Editing a nanobody against acidic phospholipase A2 CM-II

The target is acidic phospholipase A2 CM-II from Bitis.

Target sequence: DLTQFGNMINKMGQSVFDYIYYGCYCGWGGQGKPRDATDRCCFVHDCCYGKMGTYDTKWTSYKYEFQDGDIICGDKDPQKKELCECDRVAAICFANSRNTYNSKYFGYSSSKCTETEQC

Starting nanobody binder, numbered sequentially: QVQLQESGGGLVQAGGSLRLSCAKSGRNVSIDAMGWFRQAPGKEREFVAAIIPVFDASNYADSVKGRFTILRDKGMNTAYLQMNSLEPEDTAVYYCAAKSFKSGGFSGELFWGQGTQVTVSS

Modelled complex:
């Protein structure tokens, strides 16, 4: 769920606040081309959730563990496991992309988000 | 449609205080985060403060830490920005933002207010 995803981000060493108002896909309604690697993390995450259709990705809790700097998605329910994997990939992606994080994309105007990329 | 209406802006002398309010109305959408941004003439919009109750957390720009406090009501229908020890550099249009997380990710609906002018004279 949303809290679990936020916890994954924090456990990977990042602040949730860095990703709620960033670029074209971390906080906007999802249009344009991703601006950088961090924004692409959010784009891919949105696409991952999109594959789940009307599944309640916000409030569905899954079973996961944090071990040795990795996130282990161990839920036996296939849909919950898939949801966990979407979140895991994004949390790792944010950490791996930190070196190019640029504050100029924080609070980025949606008017600059044109030429929408397809999943 | 969700509407955000800021109020409480105005002219204040350096060292003074103002409290901004942001009221949500219109469509009944659950708001997961609220924040304040500001834009001075000729500059890019910059982050001021945000609060995400589900994480019991708030965050501030370095330039306002210790001077500004973001507050909200329990229902996330109103956010406030208490601004103390105001400086001329705080002069800007202040915008309220509200975010509804459409999914477990951070994408979703983002709403902006119309802005309220804050002017700090020396």

All structures and binding outcomes here are computed predictions, not measurements.

Q: Does the Asn59Tyr design bind better or worse than the starting baseline?

A: Worse; predicted binding drops. This CDR2 position rests against target Phe17 with either side chain. With tyrosine, binder Phe47 also reaches that ring while binder Ala57 loses it, so the extra bulk seems only to reshuffle the packing. The baseline stays.

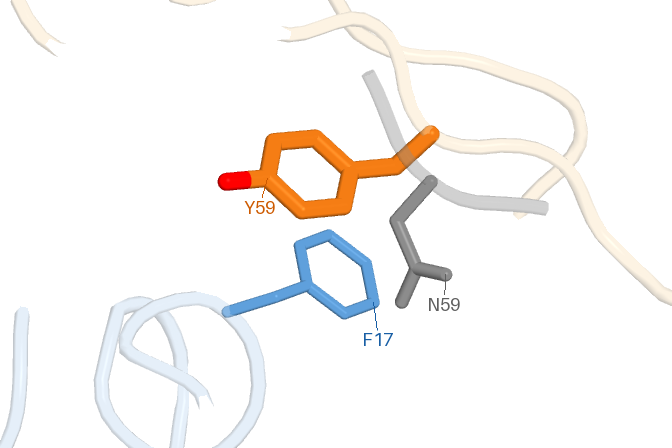
Asn59Tyr beside target Phe17, with the old side chain gray, the new one orange and the target blue. Here and below, any dashes link polar atoms that lie close in one sampled model; some don't hold up in repeat predictions, and the text doesn't count them.

Q: How does Lys102Pro affect the favorability of binding?

A: It is predicted to rise sharply. The CDR3 lysine has no stable contact, and proline only grazes target Lys58. Elsewhere, binder Val54 gains target Leu2, while binder Phe106 trades it for target Cys26 and Phe94. Proline restricts the backbone and may hold the loop in a useful shape. This design becomes the baseline.

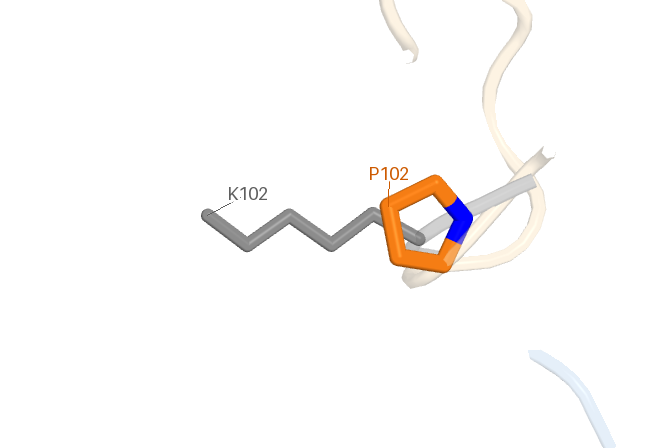
Lys102Pro, with no target residue near enough to be drawn.

Q: Is Gly104Glu an upgrade or a downgrade?

A: A large predicted downgrade. This CDR3 glycine lightly brushes target Leu2, Phe5, Tyr49 and Lys58. A charged side chain may fit poorly in that largely hydrophobic spot, but the design cannot be placed reliably on the target, so its contacts are unknown. The edit is dropped.

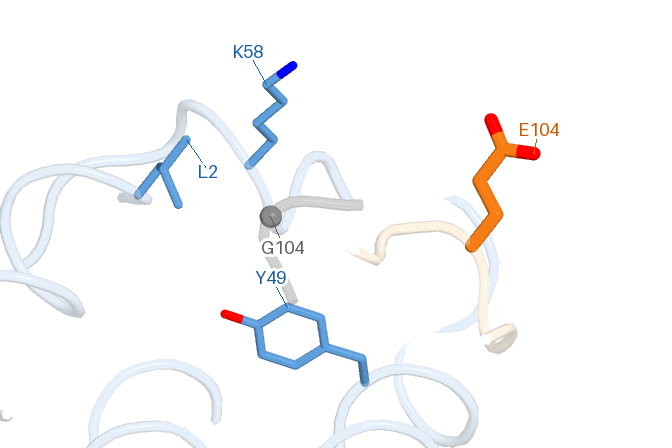
Gly104Glu laid onto the baseline pose, with target Leu2, Tyr49 and Lys58.

Q: Do Asn59Thr and Phe101Leu together improve binding?

A: No, a large regression is predicted. In CDR2, threonine keeps the contact with target Phe17. In CDR3, leucine keeps target Leu2 and the backbone hydrogen bond to target Lys58, but loses target Ile20. Binder Phe106 also leaves target Ile9 and Val16. Thinner hydrophobic packing is a plausible cause, though neither edit is isolated. Both are discarded.

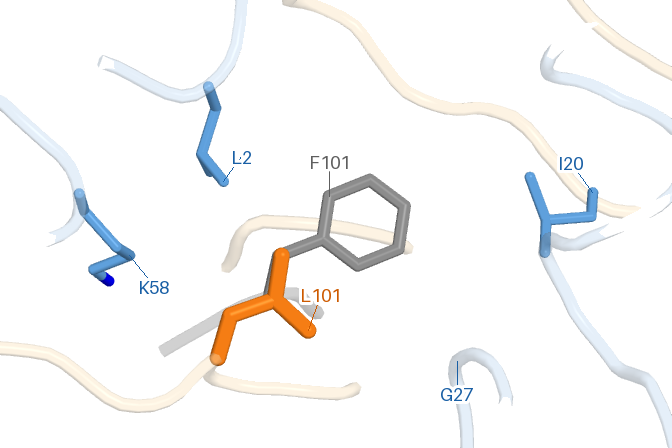
Phe101Leu with target Leu2, Ile20, Gly27 and Lys58.

Q: With Lys99Ile and Ser107Thr, is binding better or worse than the baseline?

A: Worse, by prediction. Both edits lie in CDR3. Lysine hydrogen-bonds to the target backbone at Ile20, Cys26 and Gly27, which an isoleucine side chain cannot do. Threonine, like serine, bonds to target Tyr25 and Asp46, although the link to Tyr25 is no longer backbone to backbone. Either edit could be responsible, and neither is kept.

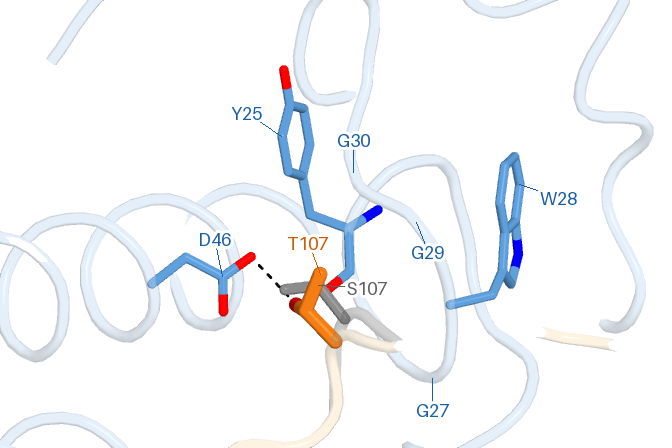
Ser107Thr with target Tyr25, Trp28 and Asp46.

Q: What does Gly105Leu do to the favorability of binding?

A: It goes down in the prediction. The CDR3 glycine skims target His45 and Tyr49, whereas leucine settles against target Leu2, Phe5 and Val16. That suits its chemistry, but binder Val54 loses target Leu2, and binder Lys99 and Phe101 lose their contacts with target Ile20. Making room for leucine apparently disturbs its neighbors. Glycine stays.

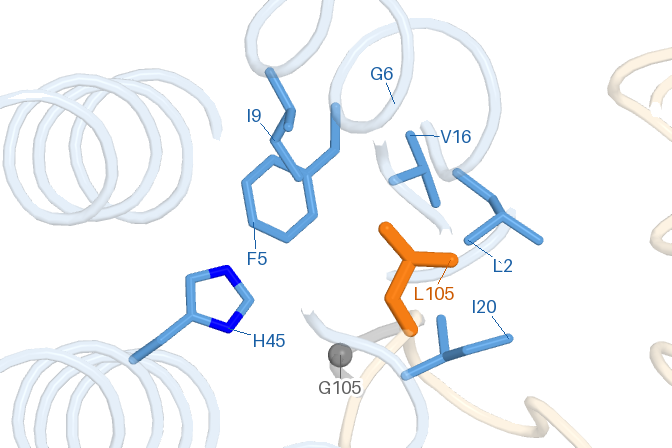
Gly105Leu with target Leu2, Phe5, Val16 and His45.

Q: For binding, is Ser107Arg an upgrade or a downgrade?

A: A steep downgrade is expected. Serine fits against target Tyr25 and hydrogen-bonds to it and to target Asp46. Arginine could in principle pair with that acid, yet it makes only glancing contact with target Gly29, Gly30 and Asp46. It is probably too long for this site. The baseline is unchanged.

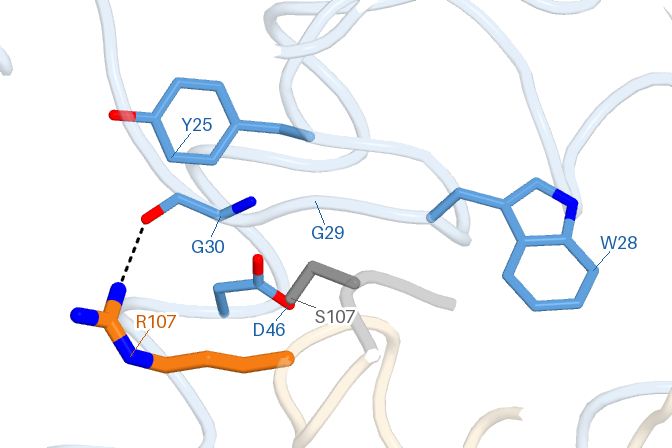
Ser107Arg with target Tyr25, Gly29, Gly30 and Asp46.

Q: Does Lys99Ser represent an improvement in binding?

A: Yes, a predicted improvement. Serine gives up lysine's hydrogen bonds to the target backbone and only just reaches target Tyr21. However, binder Phe101 moves from target Leu2 to Gly27, while binder Phe106 regains Leu2 and forms a backbone hydrogen bond with Gly27. A small residue may let CDR3 settle against this target loop. The edit joins Lys102Pro in the baseline.

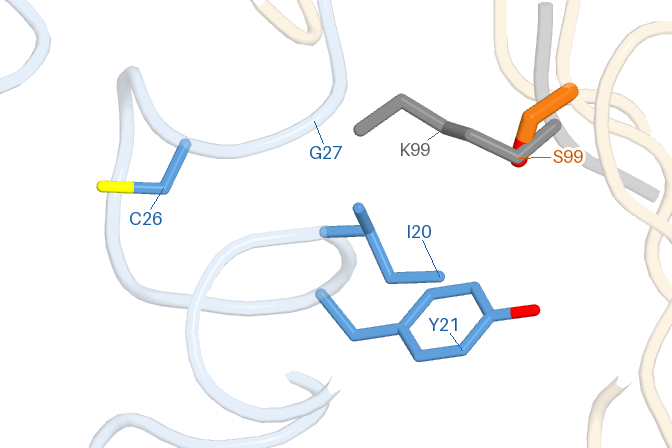
Lys99Ser with target Ile20, Tyr21, Cys26 and Gly27.

Q: Does the Phe55Trp design bind better or worse than the baseline?

A: Much worse, as modelled. In CDR2, both rings lie against target Leu2, Thr3, Gly6 and Val16, and tryptophan adds a hydrogen bond to the Thr3 backbone. The contacts do not explain the loss, though the larger ring may crowd these helical residues. The edit is set aside.

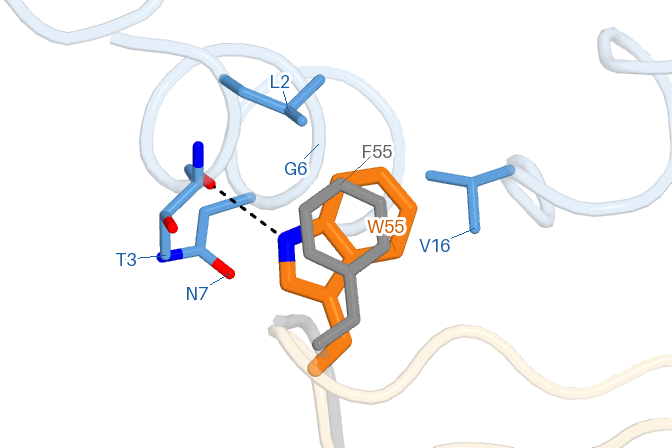
Phe55Trp with target Leu2, Thr3, Gly6 and Val16.

Q: How is the favorability of binding affected by Ile51Tyr with Phe55Leu?

A: It is computed to go up. In CDR2, position 51 scarcely meets target Phe17 before or after. Binder Leu55 keeps target Thr3, Gly6 and Val16 but releases Leu2. Binder Ile52 gains target Val16 and binder Ser107 gains a hydrogen bond to target Tyr25, while binder Phe101 loses some packing. The loops may sit more comfortably, but neither edit can be credited alone. Both enter the baseline.

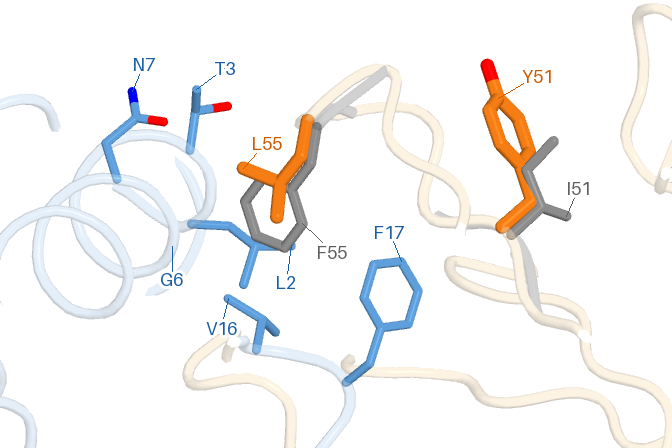
Phe55Leu and Ile51Tyr with target Thr3, Gly6, Val16 and Phe17.

Q: Is the Ser107Tyr design an upgrade or a downgrade?

A: A large downgrade in predicted binding. Serine now hydrogen-bonds to target Asp46 and to the target backbone at Tyr25 and Trp28. Tyrosine leans on target Trp28, Gly29 and Asp46 without those bonds, and binder Gly108 loses its backbone bond to target Gly27. Ring packing seems a poor substitute for this polar network, so serine stays.

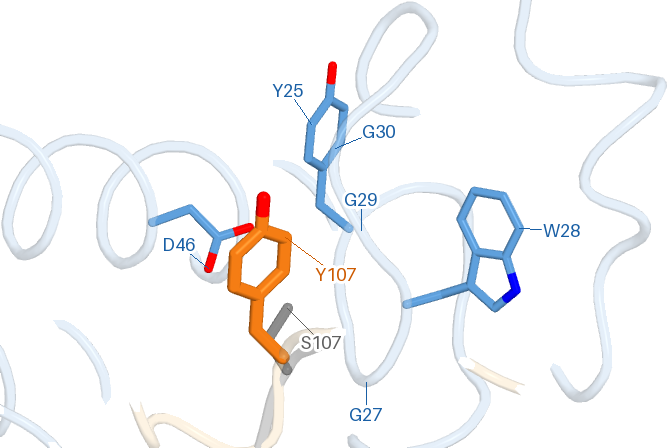
Ser107Tyr with target Tyr25, Trp28, Gly29 and Asp46.

Q: Is binding improved by Ser103Gly together with Ser107Ala?

A: No, the prediction is a severe regression. In CDR3, Gly103 preserves the backbone hydrogen bonds to target Thr57 and Lys58. Binder Ala107 has no hydroxyl and loses the bonds to target Tyr25, Trp28 and Asp46. That makes it the likelier cause, although the pairing prevents a firm conclusion. Neither edit is carried forward.

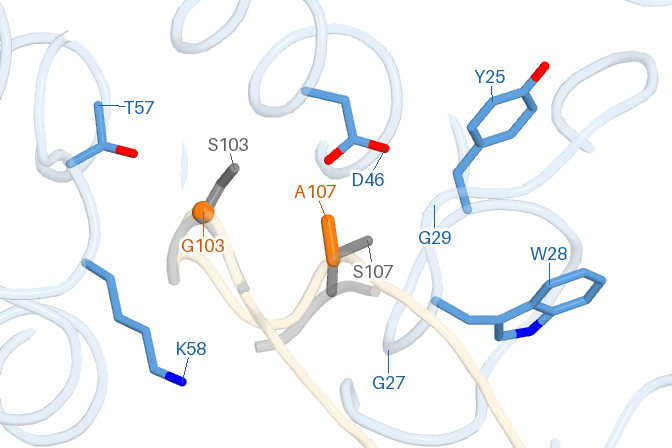
Ser107Ala and Ser103Gly with target Tyr25, Trp28, Asp46, Thr57 and Lys58.

Q: Does the design with Phe106Leu and Gly108Thr bind the target better or worse than the baseline?

A: Far worse, by prediction. In CDR3, binder Phe106 nestles among target Leu2, Phe5, Gly6, Val16 and Ile20, while leucine holds no lasting contact. Binder Gly108 bonds backbone to backbone with target Gly27 and Gly29, while threonine merely rests on Gly27 and Trp28. Losing either the hydrophobic anchor or the backbone pairing could explain the drop. The baseline stands.

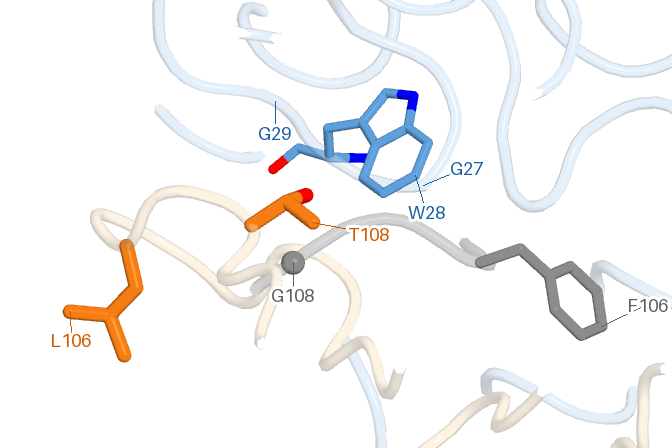
Phe106Leu and Gly108Thr, with the old binder laid onto the new pose beside target Gly27, Trp28 and Gly29.

Q: How does Gly108Lys change the favorability of binding?

A: It is predicted to fall sharply. Lysine forms a salt bridge with target Asp46 and keeps the backbone bond to target Gly29, but loses the one to Gly27. The pose shifts, with binder Val54 leaving target Leu2 and binder Leu55 leaving target Gly6. Close approach to this loop may require glycine, which is retained.

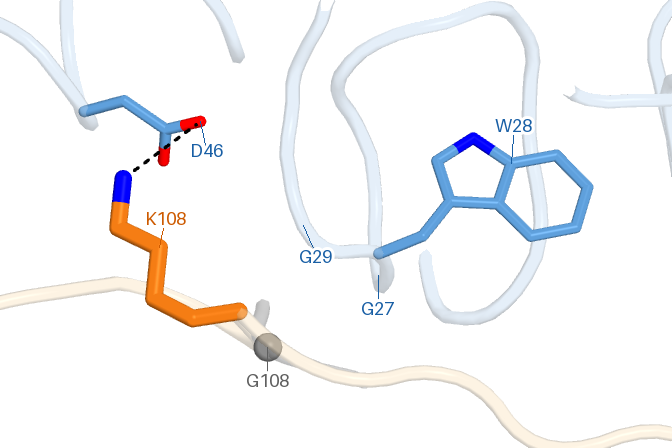
Gly108Lys with target Gly27, Trp28, Gly29 and Asp46.

Q: Is Ala50Ile an upgrade or a downgrade for binding?

A: A large computed downgrade. This CDR2 alanine touches target Phe17, and isoleucine extends to target Ile20 and Tyr21 as well. Meanwhile binder Phe47, Ile52 and Leu55 lose target Tyr21, Val16 and Gly6, respectively. The branched side chain may wedge the surfaces apart. Alanine stays.

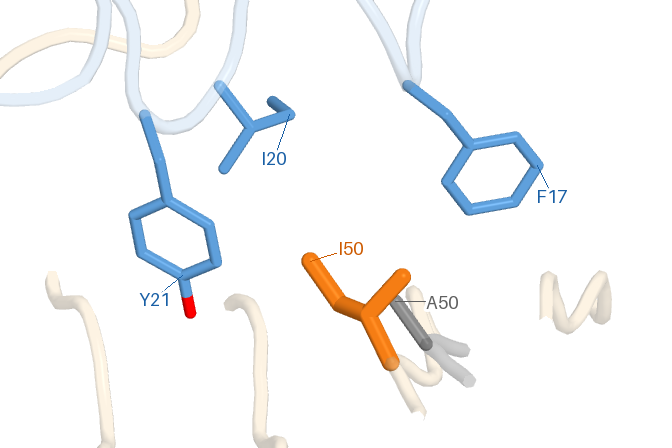
Ala50Ile with target Phe17, Ile20 and Tyr21.

The best design carries Ile51Tyr, Phe55Leu, Lys99Ser and Lys102Pro. It is predicted to bind far better than the start, with a confidently modelled interface.

Final sequence: QVQLQESGGGLVQAGGSLRLSCAKSGRNVSIDAMGWFRQAPGKEREFVAAYIPVLDASNYADSVKGRFTILRDKGMNTAYLQMNSLEPEDTAVYYCAASSFPSGGFSGELFWGQGTQVTVSS

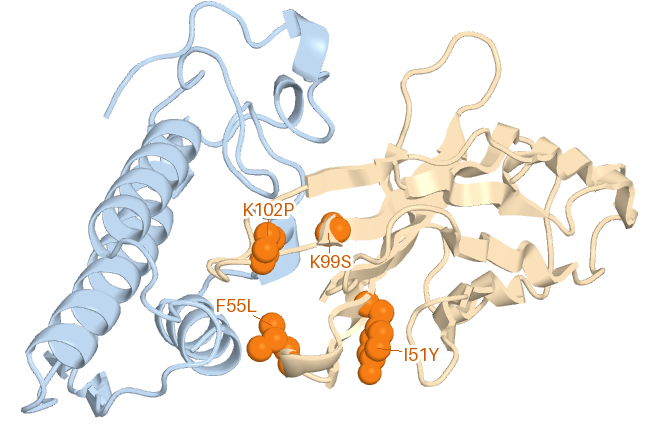
The final complex, with the target pale blue, the binder pale orange and the changed side chains as orange spheres.

Against this target, the predictions favor a CDR3 that joins a hydrophobic anchor to close hydrogen bonding. Binder Phe106 sets an aromatic ring among target Leu2, Phe5, Val16 and Ile20. Binder Ser107 offers a compact hydroxyl near target Asp46, and binder Gly108 pairs with the target backbone at Gly27 and Gly29. Around them, the preferred binder residues are serine at 99, proline at 102 and glycine at 104 and 105. Target Lys58 is held by binder Asp32 and the backbones of binder Phe101 and Ser103.

In CDR2, the predictions favor modest hydrophobic side chains: binder Ala50 and Ile52 against target Phe17, and binder Leu55, tested only alongside Tyr51, against target Thr3, Gly6 and Val16. The binder's framework Phe37 and Phe47 cover target Tyr21. The predictions argue against extra bulk at binder positions 50, 55, 59, 104, 105, 107 and 108, even where it brings a new hydrogen bond, salt bridge or packing contact.